The target is a thioredoxin domain-containing protein from the green algal order Chlamydomonadales, and the sequence used here may be just one domain of it. The site lies near its C-terminus, where a strand leads into helices that mix hydrophobic and charged side chains.

The target sequence is: MMLAAQLERPLSQRWSRRQAVGKVVVPSLNRAPHLRKVAMMAAKVMTANVDTFTAAVAELQKAPAPHYIVFTSDNDPTTGKPWCPDCVRAVPAIHAAAARSPGTLLEVTVGPRTAWRGNPSHPFRLDPQLKLTGIPTLLAWGPSGATRRLGPELEACSSPAEVEKLLSFSAFFG

The starting design is a 66-residue minibinder with two helices: QQHQHEHEEELEEFMRQMRELMKEFIEMLREMEKGGENNEEKEEAFEMFLRIFEKMERKFLEKYLQ

Co-folded model of the target and the binder:
């Protein structure tokens, strides 16, 4: 099976197989930007923290569906950006994708770095509907809790552009 | 006993994360089938999910082997 007679045929078969499977052509979203409408992000975003989370979720359920929740770090007062580097990469891309889609996004801060890191007793780690293991975490939120979750997938992205591709490939916002 | 219990919890968490990753991957494939994505885009998405899996596996092994 691994003999020299395989050299030409397998290579040709691989190319032919790949070409035949790759003939589906779909316009990318970049080629049809007029089908996307940029909405004002402030109009579709709610905010909360650990103390206001429960009330904010109740308000989210009254807001236009679909519902989403992104957990992020508080801002570092020196930089004005999240103290978590993964959140710096991911959260703006998540907001931009949400703003191009129907629904409402609830942004939730988990607190200062010292309240989050190394703290297994953090309320969002303990909450059985959340069970957060890291930030950022993005949830699709149904009447009974999370129906979709991205966490490690976001951490694996190395740039905002990769986050945008992940969100697009997964059709997370539809 | 304490180390054994910690390893069981780490494995359970890893398996939960893997089930969630597989669920998202299957959903991605369904959405790409409906949208008619070309094979190049499908291969890019598949490679992205493989990299995600590799990073999750490495992170798990680092904790599990302590």
């Amino acid at each position: 099976m691994m003999l020299a007679a395989q050299l030409e045929r397998p290579l040709s078969q691989r190319w032919s197989r790949r070409q035949a499977v790759g003939k589906v052509v779909v316009p990318s979203l970049n080629r049809a930007p007029h089908l996307r409408k940029v909405a004002m992000m402030a109009a579709k975003v709610m905010t909360a923290n650990v103390d206001t989370f429960t009330a904010a979720v109740a308000e989210l359920q009254k807001a236009p569906a679909p519902h989403y929740i992104v957990f992020t770090s508080d801002n570092d007062p020196t930089t004005g950006k999240p103290w978590c580097p993964d959140c710096v990469r991911a959260v703006p891309a998540i907001h931009a994708a949400a703003a191009r889609s129907p629904g409402t996004l609830l942004e939730v801060t988990v607190g200062p770095r010292t309240a989050w890191r190394g703290n297994p007793s953090h309320p969002f780690r303990l909450d059985p509907q959340l069970k957060l293991t890291g930030i950022p975490t993005l949830l699709a939120w149904g009447p009974s809790g999370a129906t979709r979750r991205l966490g490690p997938e976001l951490e694996a992205c190395s740039s905002p552009a990769e986050v945008e591709k992940l969100l697009s490939f997964s059709a997370f916002f539809g | 006993q304490q180390h054994q219990h910690e390893h069981e919890e780490e494995l359970e968490e890893f398996m939960r994360q893997m089930r969630e990753l597989m669920k998202e991957f299957i959903e991605m494939l369904r959405e790409m089938e409906k949208g008619g994505e070309n094979n190049e885009e499908k291969e890019e998405a598949f490679e992205m999910f493989l990299r995600i899996f590799e990073k999750m596996e490495r992170k798990f092994l680092e904790k599990y082997l302590q």

All structures and effects on binding described here come from computation, and none has been measured. Binder residues are spelled out or labelled as the binder's, and any other three-letter name belongs to the target. Each variant is compared with the baseline, the best design so far. At first that is the starting design, which cannot be placed on the target with confidence, so its residues have no known partners.

The first variant changes alanine 45 to methionine, in the binder's second helix. It is about as good a predicted binder as the baseline and is not kept. Even with the longer side chain, the binder's position remains uncertain.

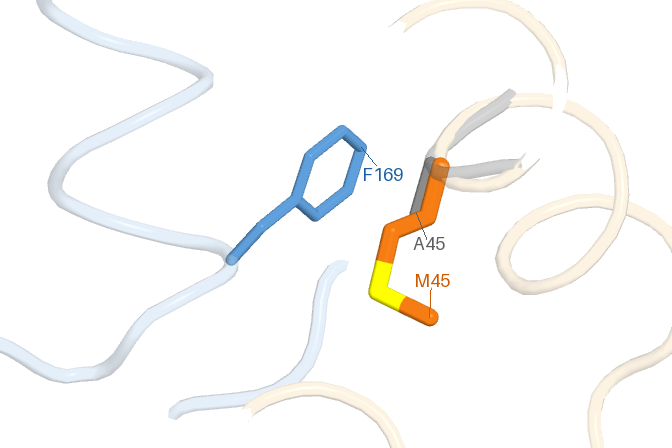
Alanine 45 to methionine near Phe169, with the old binder laid onto the new pose, the old side chain gray, the new one orange and target residues blue. In every panel, a dashed line is a polar contact in that particular model; the discussion ignores those that don't recur across predictions.

On the same helix, the next variant changes methionine 48 to tryptophan. The result is a poorer predicted binder. A rigid indole is harder to accommodate than a flexible methionine, but there are no reliable contacts to test that explanation.

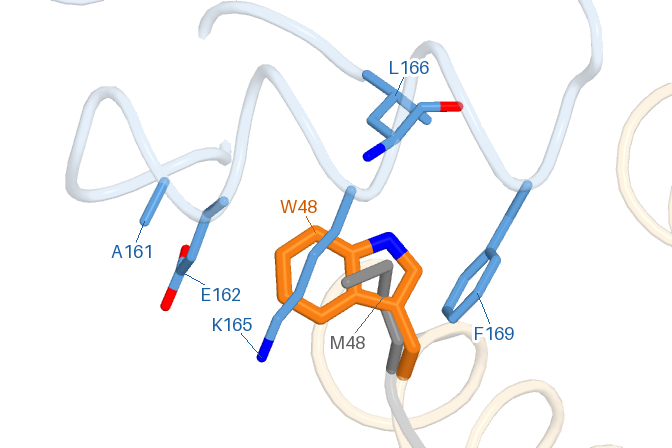
Methionine 48 to tryptophan near Glu162, Lys165, Leu166 and Phe169, with the old binder laid onto the new pose.

Three replacements then come together: glutamate 37 to glutamine in the connecting loop, with asparagine 39 to glycine and isoleucine 52 to leucine in the second helix. This is a poorer predicted binder. It still has no settled placement, and the cause cannot be traced.

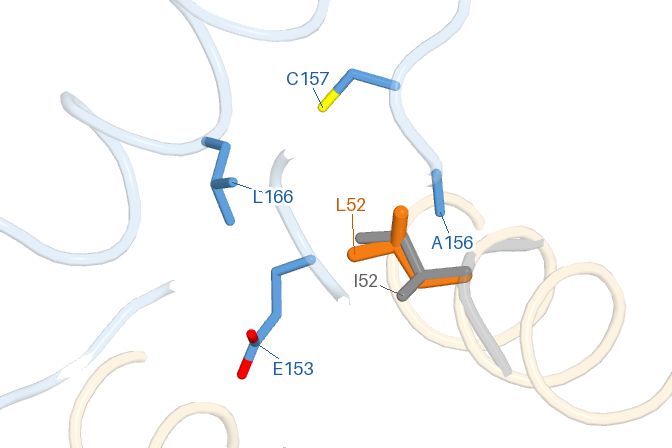
Isoleucine 52 to leucine near Glu153, Ala156 and Leu166, with the old binder laid onto the new pose.

Another variant combines glutamate 31 to aspartate in the first helix with glutamate 41 to tyrosine and alanine 45 to phenylalanine in the second. Predicted binding is essentially unchanged, so the baseline stays. Two added aromatic rings have not produced a defined interface.

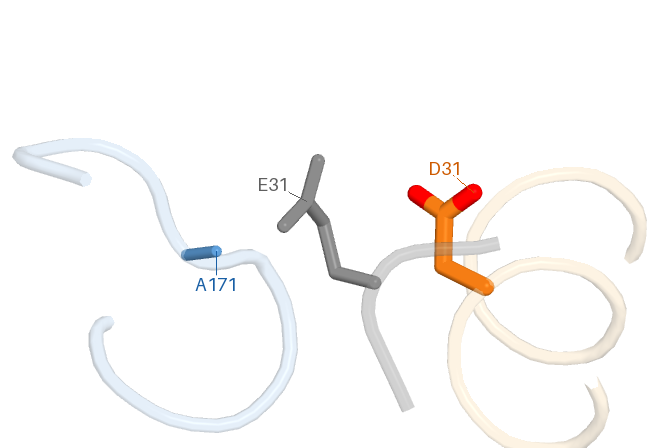
Glutamate 31 to aspartate beside Ala171.

Next come asparagine 39 to glutamate, isoleucine 52 to leucine and lysine 55 to asparagine, all on the second helix. Together they make a poorer predicted binder. The docking is again too uncertain to show why.

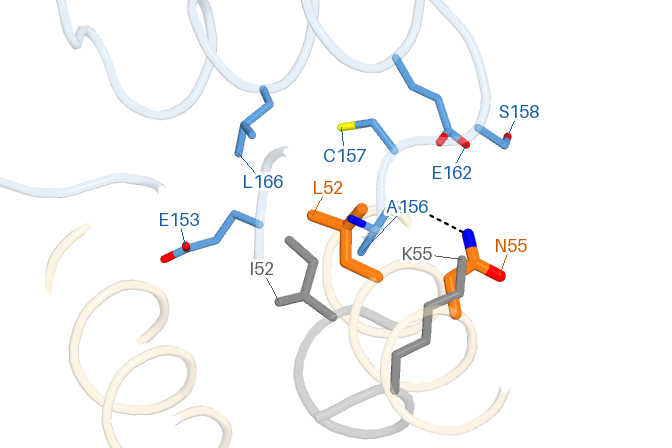
Isoleucine 52 to leucine and lysine 55 to asparagine near Glu153, Ala156, Glu162 and Leu166.

The following variant spans both helices and the loop, with glutamate 24 to tyrosine, glutamate 37 to tryptophan and alanine 45 to isoleucine. It is a poorer predicted binder than the start. It adds hydrophobic bulk without finding a dependable place to bind.

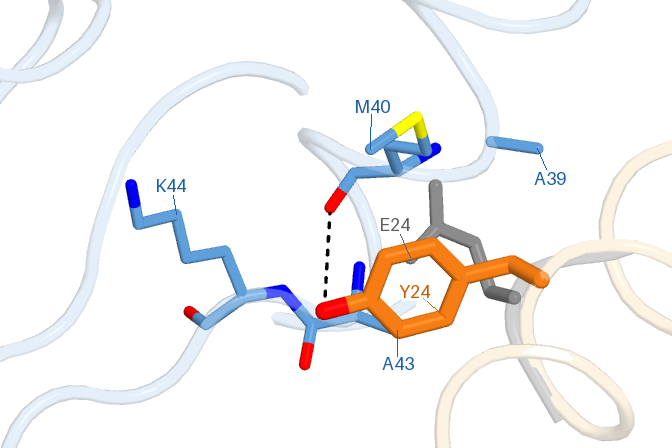
Glutamate 24 to tyrosine near the target's Ala39, Met40, Ala43 and Lys44, with the old binder laid onto the new pose.

A single replacement follows, glutamate 27 to phenylalanine, at a first-helix position with no known partner. This variant is a better predicted binder and becomes the baseline. The binder now has a credible pose, with the new ring against Arg148 on the target's strand. Arginine offers an aromatic ring both an aliphatic stem and a flat, positively charged end, which may give the helix an anchor.

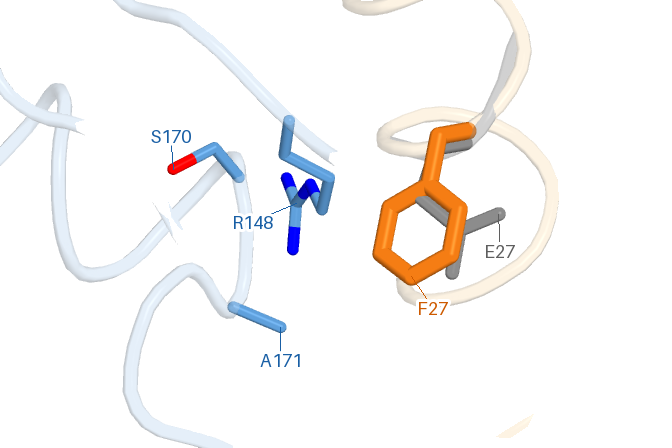
Glutamate 27 to phenylalanine with Arg148, Ser170 and Ala171.

The neighboring residue, which rests on Phe169 and Ser170, is changed next: methionine 28 to isoleucine. The variant is a poorer predicted binder, and the pose becomes uncertain again. Isoleucine is also hydrophobic, but it is shorter and branches near the backbone, so it probably cannot match methionine's reach.

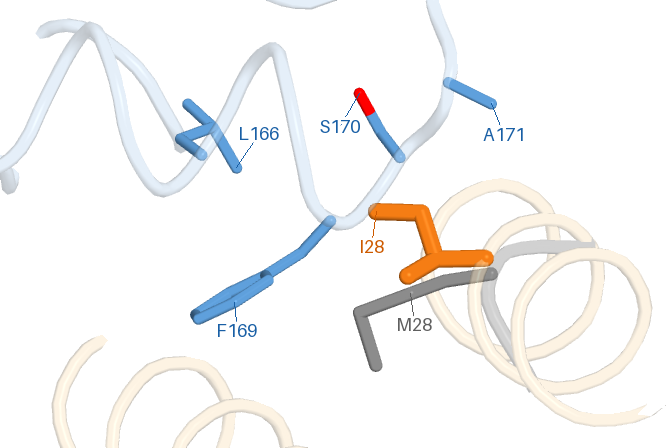
Methionine 28 to isoleucine near Leu166, Phe169 and Ser170, with the variant laid onto the earlier design's pose.

Earlier in the first helix comes leucine 21 to isoleucine, where the leucine lies against Glu153. This gives a better predicted binder, which is carried forward. Isoleucine touches Pro152 as well as Glu153, and the binder's Phe49 also gains contact with Glu153. The binder's Lys55 shifts its hydrogen bond from the backbone of Ala156 to that of Glu155. Moving one methyl group seems to seat the binder more snugly around the proline.

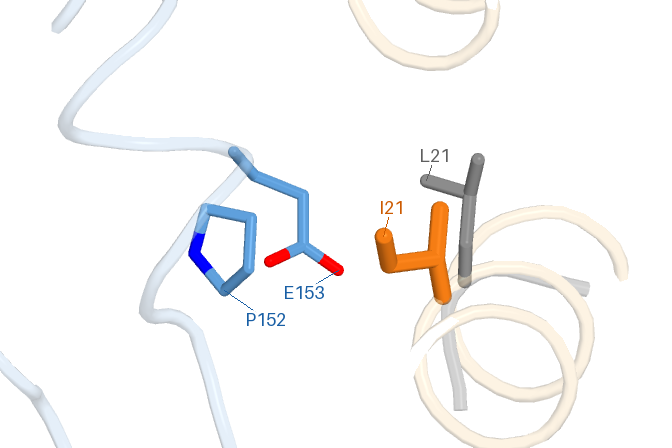
Leucine 21 to isoleucine with Pro152 and Glu153.

The next variant changes glutamate 41 to valine, alanine 45 to leucine and lysine 55 to leucine. The glutamate only grazes Phe169 and the alanine rests on it, while the lysine has its backbone hydrogen bond to Glu155 and lies against Ala156. The combination is a better predicted binder and takes over as the baseline. Valine 41 and leucine 45 both meet Phe169, and leucine 55 covers Glu155 and Ala156. The added nonpolar packing plausibly outweighs losing the hydrogen bond and the contacts of the binder's Glu31 with Ala171 and its Phe49 with Leu166. No single replacement can be credited.

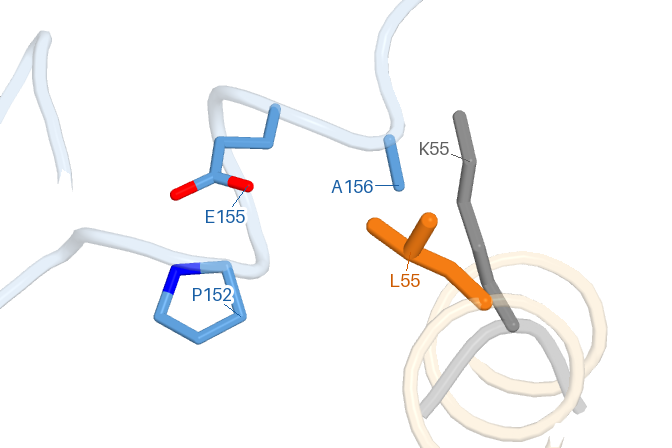
Lysine 55 to leucine with Pro152, Glu155 and Ala156.

Then come phenylalanine 27 to tyrosine, leucine 45 to isoleucine and leucine 55 to valine, at residues touching Arg148, Phe169 and the Glu155–Ala156 pair, respectively. Conservative as these look, the variant is a far poorer predicted binder. Positions 27 and 45 keep their partners, but valine 55 reaches only Ala156. Shorter reach may contribute, as may the weaker helix preference of the two beta-branched residues.

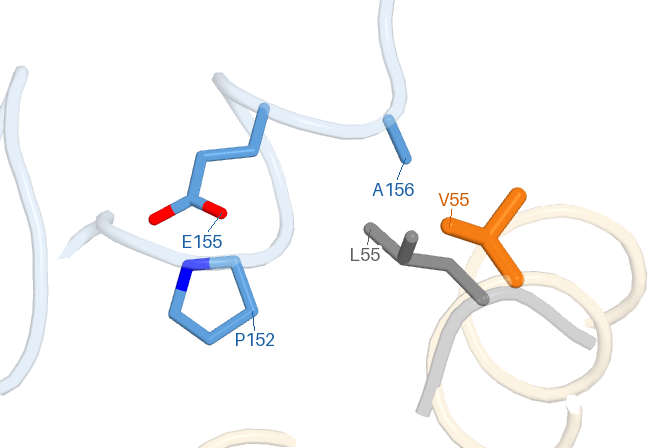
Leucine 55 to valine with Pro152, Glu155 and Ala156.

The next set is methionine 28 to isoleucine, arginine 51 to serine and isoleucine 52 to leucine. In the baseline, the methionine touches Leu166, Phe169 and Ser170, the arginine forms a salt bridge with Glu162, and the isoleucine sits on Pro152, Glu153 and Ala156. A much poorer predicted binder results, with no trustworthy pose. Serine cannot supply the salt bridge, though the replacement at 28 has already been costly by itself and might account for much of the loss.

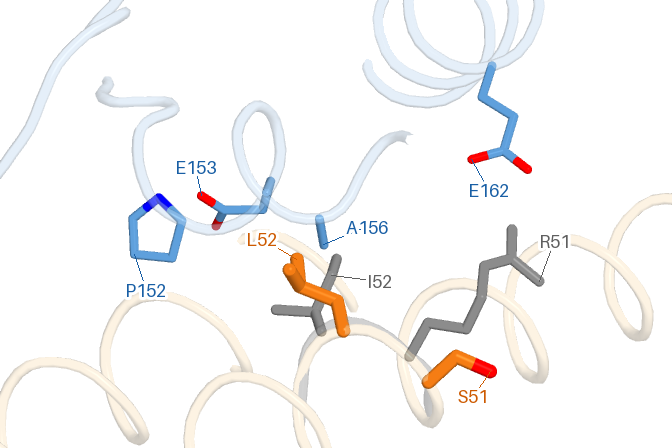
Isoleucine 52 to leucine and arginine 51 to serine near Pro152, Glu153, Ala156 and Glu162, with the variant laid onto the earlier design's pose.

Another variant changes only glutamate 24 to glutamine. The glutamate forms a salt bridge with Arg148 and lies against Leu150. This variant is a far poorer predicted binder and can no longer be placed reliably. Glutamine has nearly the same size and shape, so the negative charge facing Arg148 is very likely what matters.

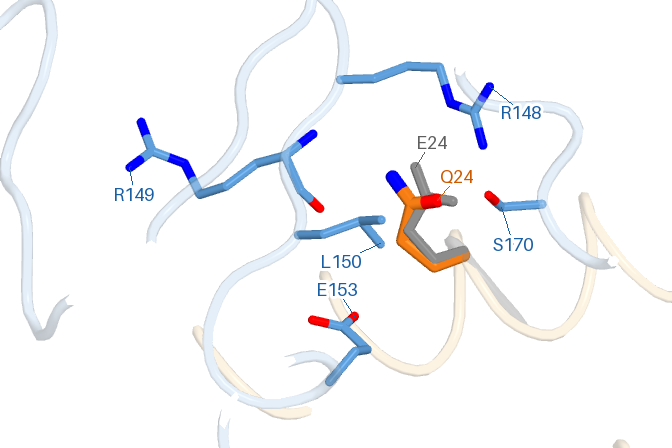
Glutamate 24 to glutamine near Arg148, Arg149 and Leu150, with the variant laid onto the earlier design's pose.

Methionine 28 to isoleucine is now tried alone on the current baseline, where the methionine spans Leu166, Phe169 and Ser170. It makes a much poorer predicted binder. The pose survives, and isoleucine keeps Phe169 and Ser170 but loses Leu166. A contact gained between the binder's Ile21 and Glu153 does not compensate, which supports the idea that position 28 needs length.

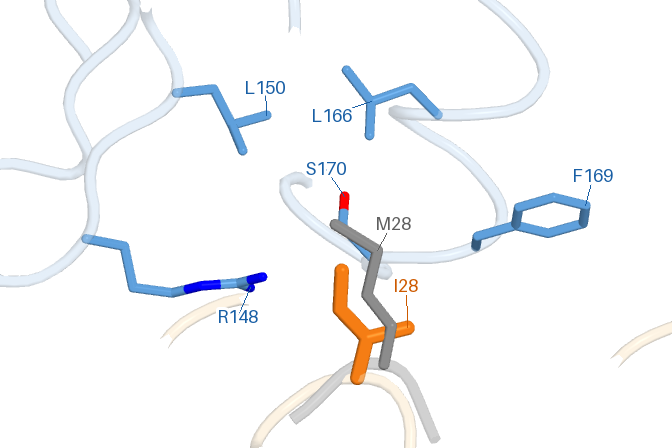
Methionine 28 to isoleucine with Leu150, Leu166, Phe169 and Ser170.

Next are glutamate 13 to asparagine, phenylalanine 27 to tyrosine and methionine 48 to tryptophan. The glutamate just brushes Thr133, the phenylalanine lies on Arg148, and the methionine touches Leu166 and Phe169. This is a far poorer predicted binder. Asparagine 13 has no lasting partner, tyrosine stays on Arg148, and tryptophan leaves Phe169 to lie against Cys157, Glu162 and Leu166. The binder's Glu20 gains a salt bridge with Arg149. A poor fit of the indole would agree with its earlier result, but tyrosine 27 has also appeared in another steep decline.

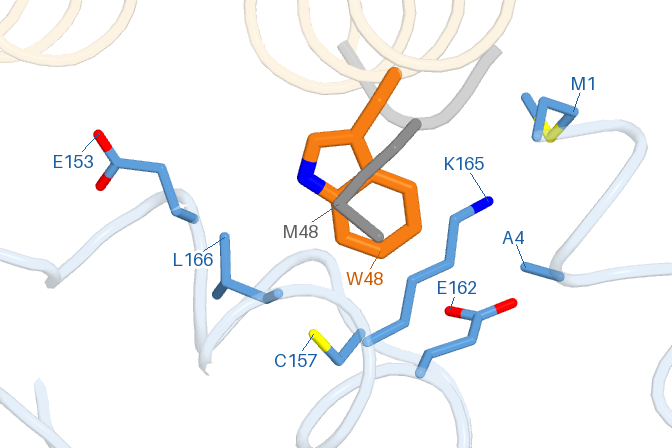
Methionine 48 to tryptophan with Cys157, Glu162, Lys165 and Leu166.

The following variant brings glutamate 31 to leucine, isoleucine 52 to threonine and lysine 59 to arginine. Beforehand, the glutamate skims Phe169, the isoleucine covers Pro152, Glu153 and Ala156, and the lysine forms a salt bridge with Glu155. It is a better predicted binder and becomes the baseline. Leucine 31 lightly touches Phe169, Ser170 and Ala171, arginine keeps the salt bridge, and threonine retains Pro152 and Glu153 but not Ala156. The binder's Ile21 and Phe25 gain contact with Glu153, while its Leu45 leaves Phe169. A smaller residue at 52 may let the first helix settle closer, although the three effects cannot be separated.

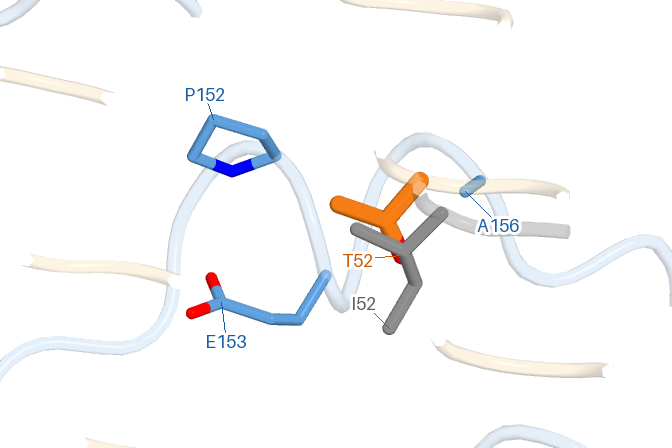
Isoleucine 52 to threonine with Pro152, Glu153 and Ala156.

Then glutamate 20 to threonine and lysine 23 to alanine, at positions without stable target contacts, accompany threonine 52 to leucine, where the threonine rests on Pro152 and Glu153. The outcome is a far poorer predicted binder. Positions 20 and 23 remain unengaged, leucine 52 adds Ala156, and the binder's Leu45 returns to Phe169. However, its Ile21 and Phe25 lose Glu153, and its Met48 loses Lys165. This near reversal suggests that bulk at 52 holds the first helix away. Every variant with leucine there fares worse, though none tests it alone.

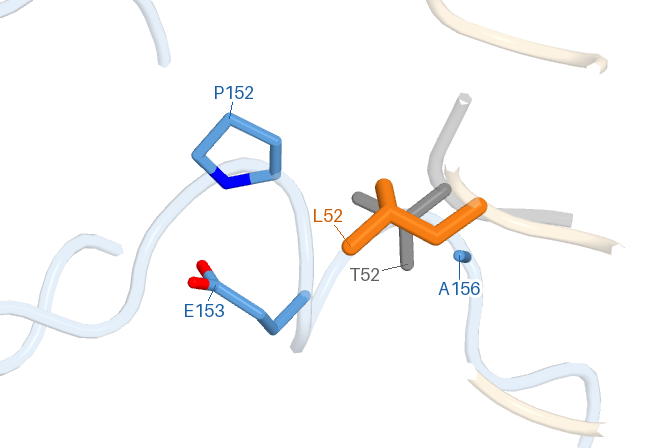
Threonine 52 to leucine with Pro152, Glu153 and Ala156.

The best design overall is therefore the one that introduces threonine 52. It differs from the start at the binder's Ile21, Phe27, Leu31, Val41, Leu45, Thr52, Leu55 and Arg59, and it is a far better predicted binder, with a confidently modelled interface.

Its sequence is: QQHQHEHEEELEEFMRQMREIMKEFIFMLRLMEKGGENNEVKEELFEMFLRTFELMERRFLEKYLQ

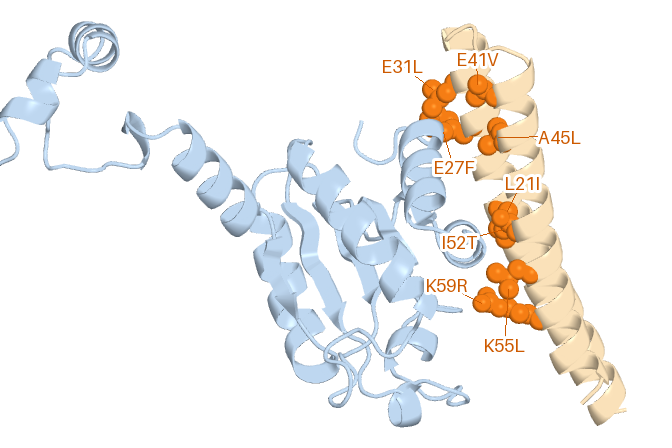
The whole final complex, with the target pale blue, the binder pale orange and side chains that differ from the start shown as orange spheres.

For this target, the predictions favor two helices covering two nonpolar patches, with matched charges around the rim. The patch at Leu166 and Phe169 suits long, flexible methionines at binder positions 28 and 48, supported on Phe169 by methionine 32 and valine 41. The stretch from Pro152 to Ala156 prefers isoleucine at 21 and accommodates phenylalanine 25, a small threonine at 52, leucine 55 and methionine 56. Arg148 favors both a negative charge at 24 and a phenylalanine ring at 27. The binder's Glu44, Arg51 and Arg59 complete the rim by pairing with the target's Lys165, Glu162 and Glu155, respectively.

Single replacements argue most clearly against neutralizing position 24 or putting isoleucine at 28, and they also disfavor tryptophan at 48. Tyrosine at 27, serine at 51, leucine at 52 and valine at 55 are suspect too, but appear only in combinations. In these models, hydrophobic bulk alone is not enough: the favored side chains have the length and branching to fit the surface they face.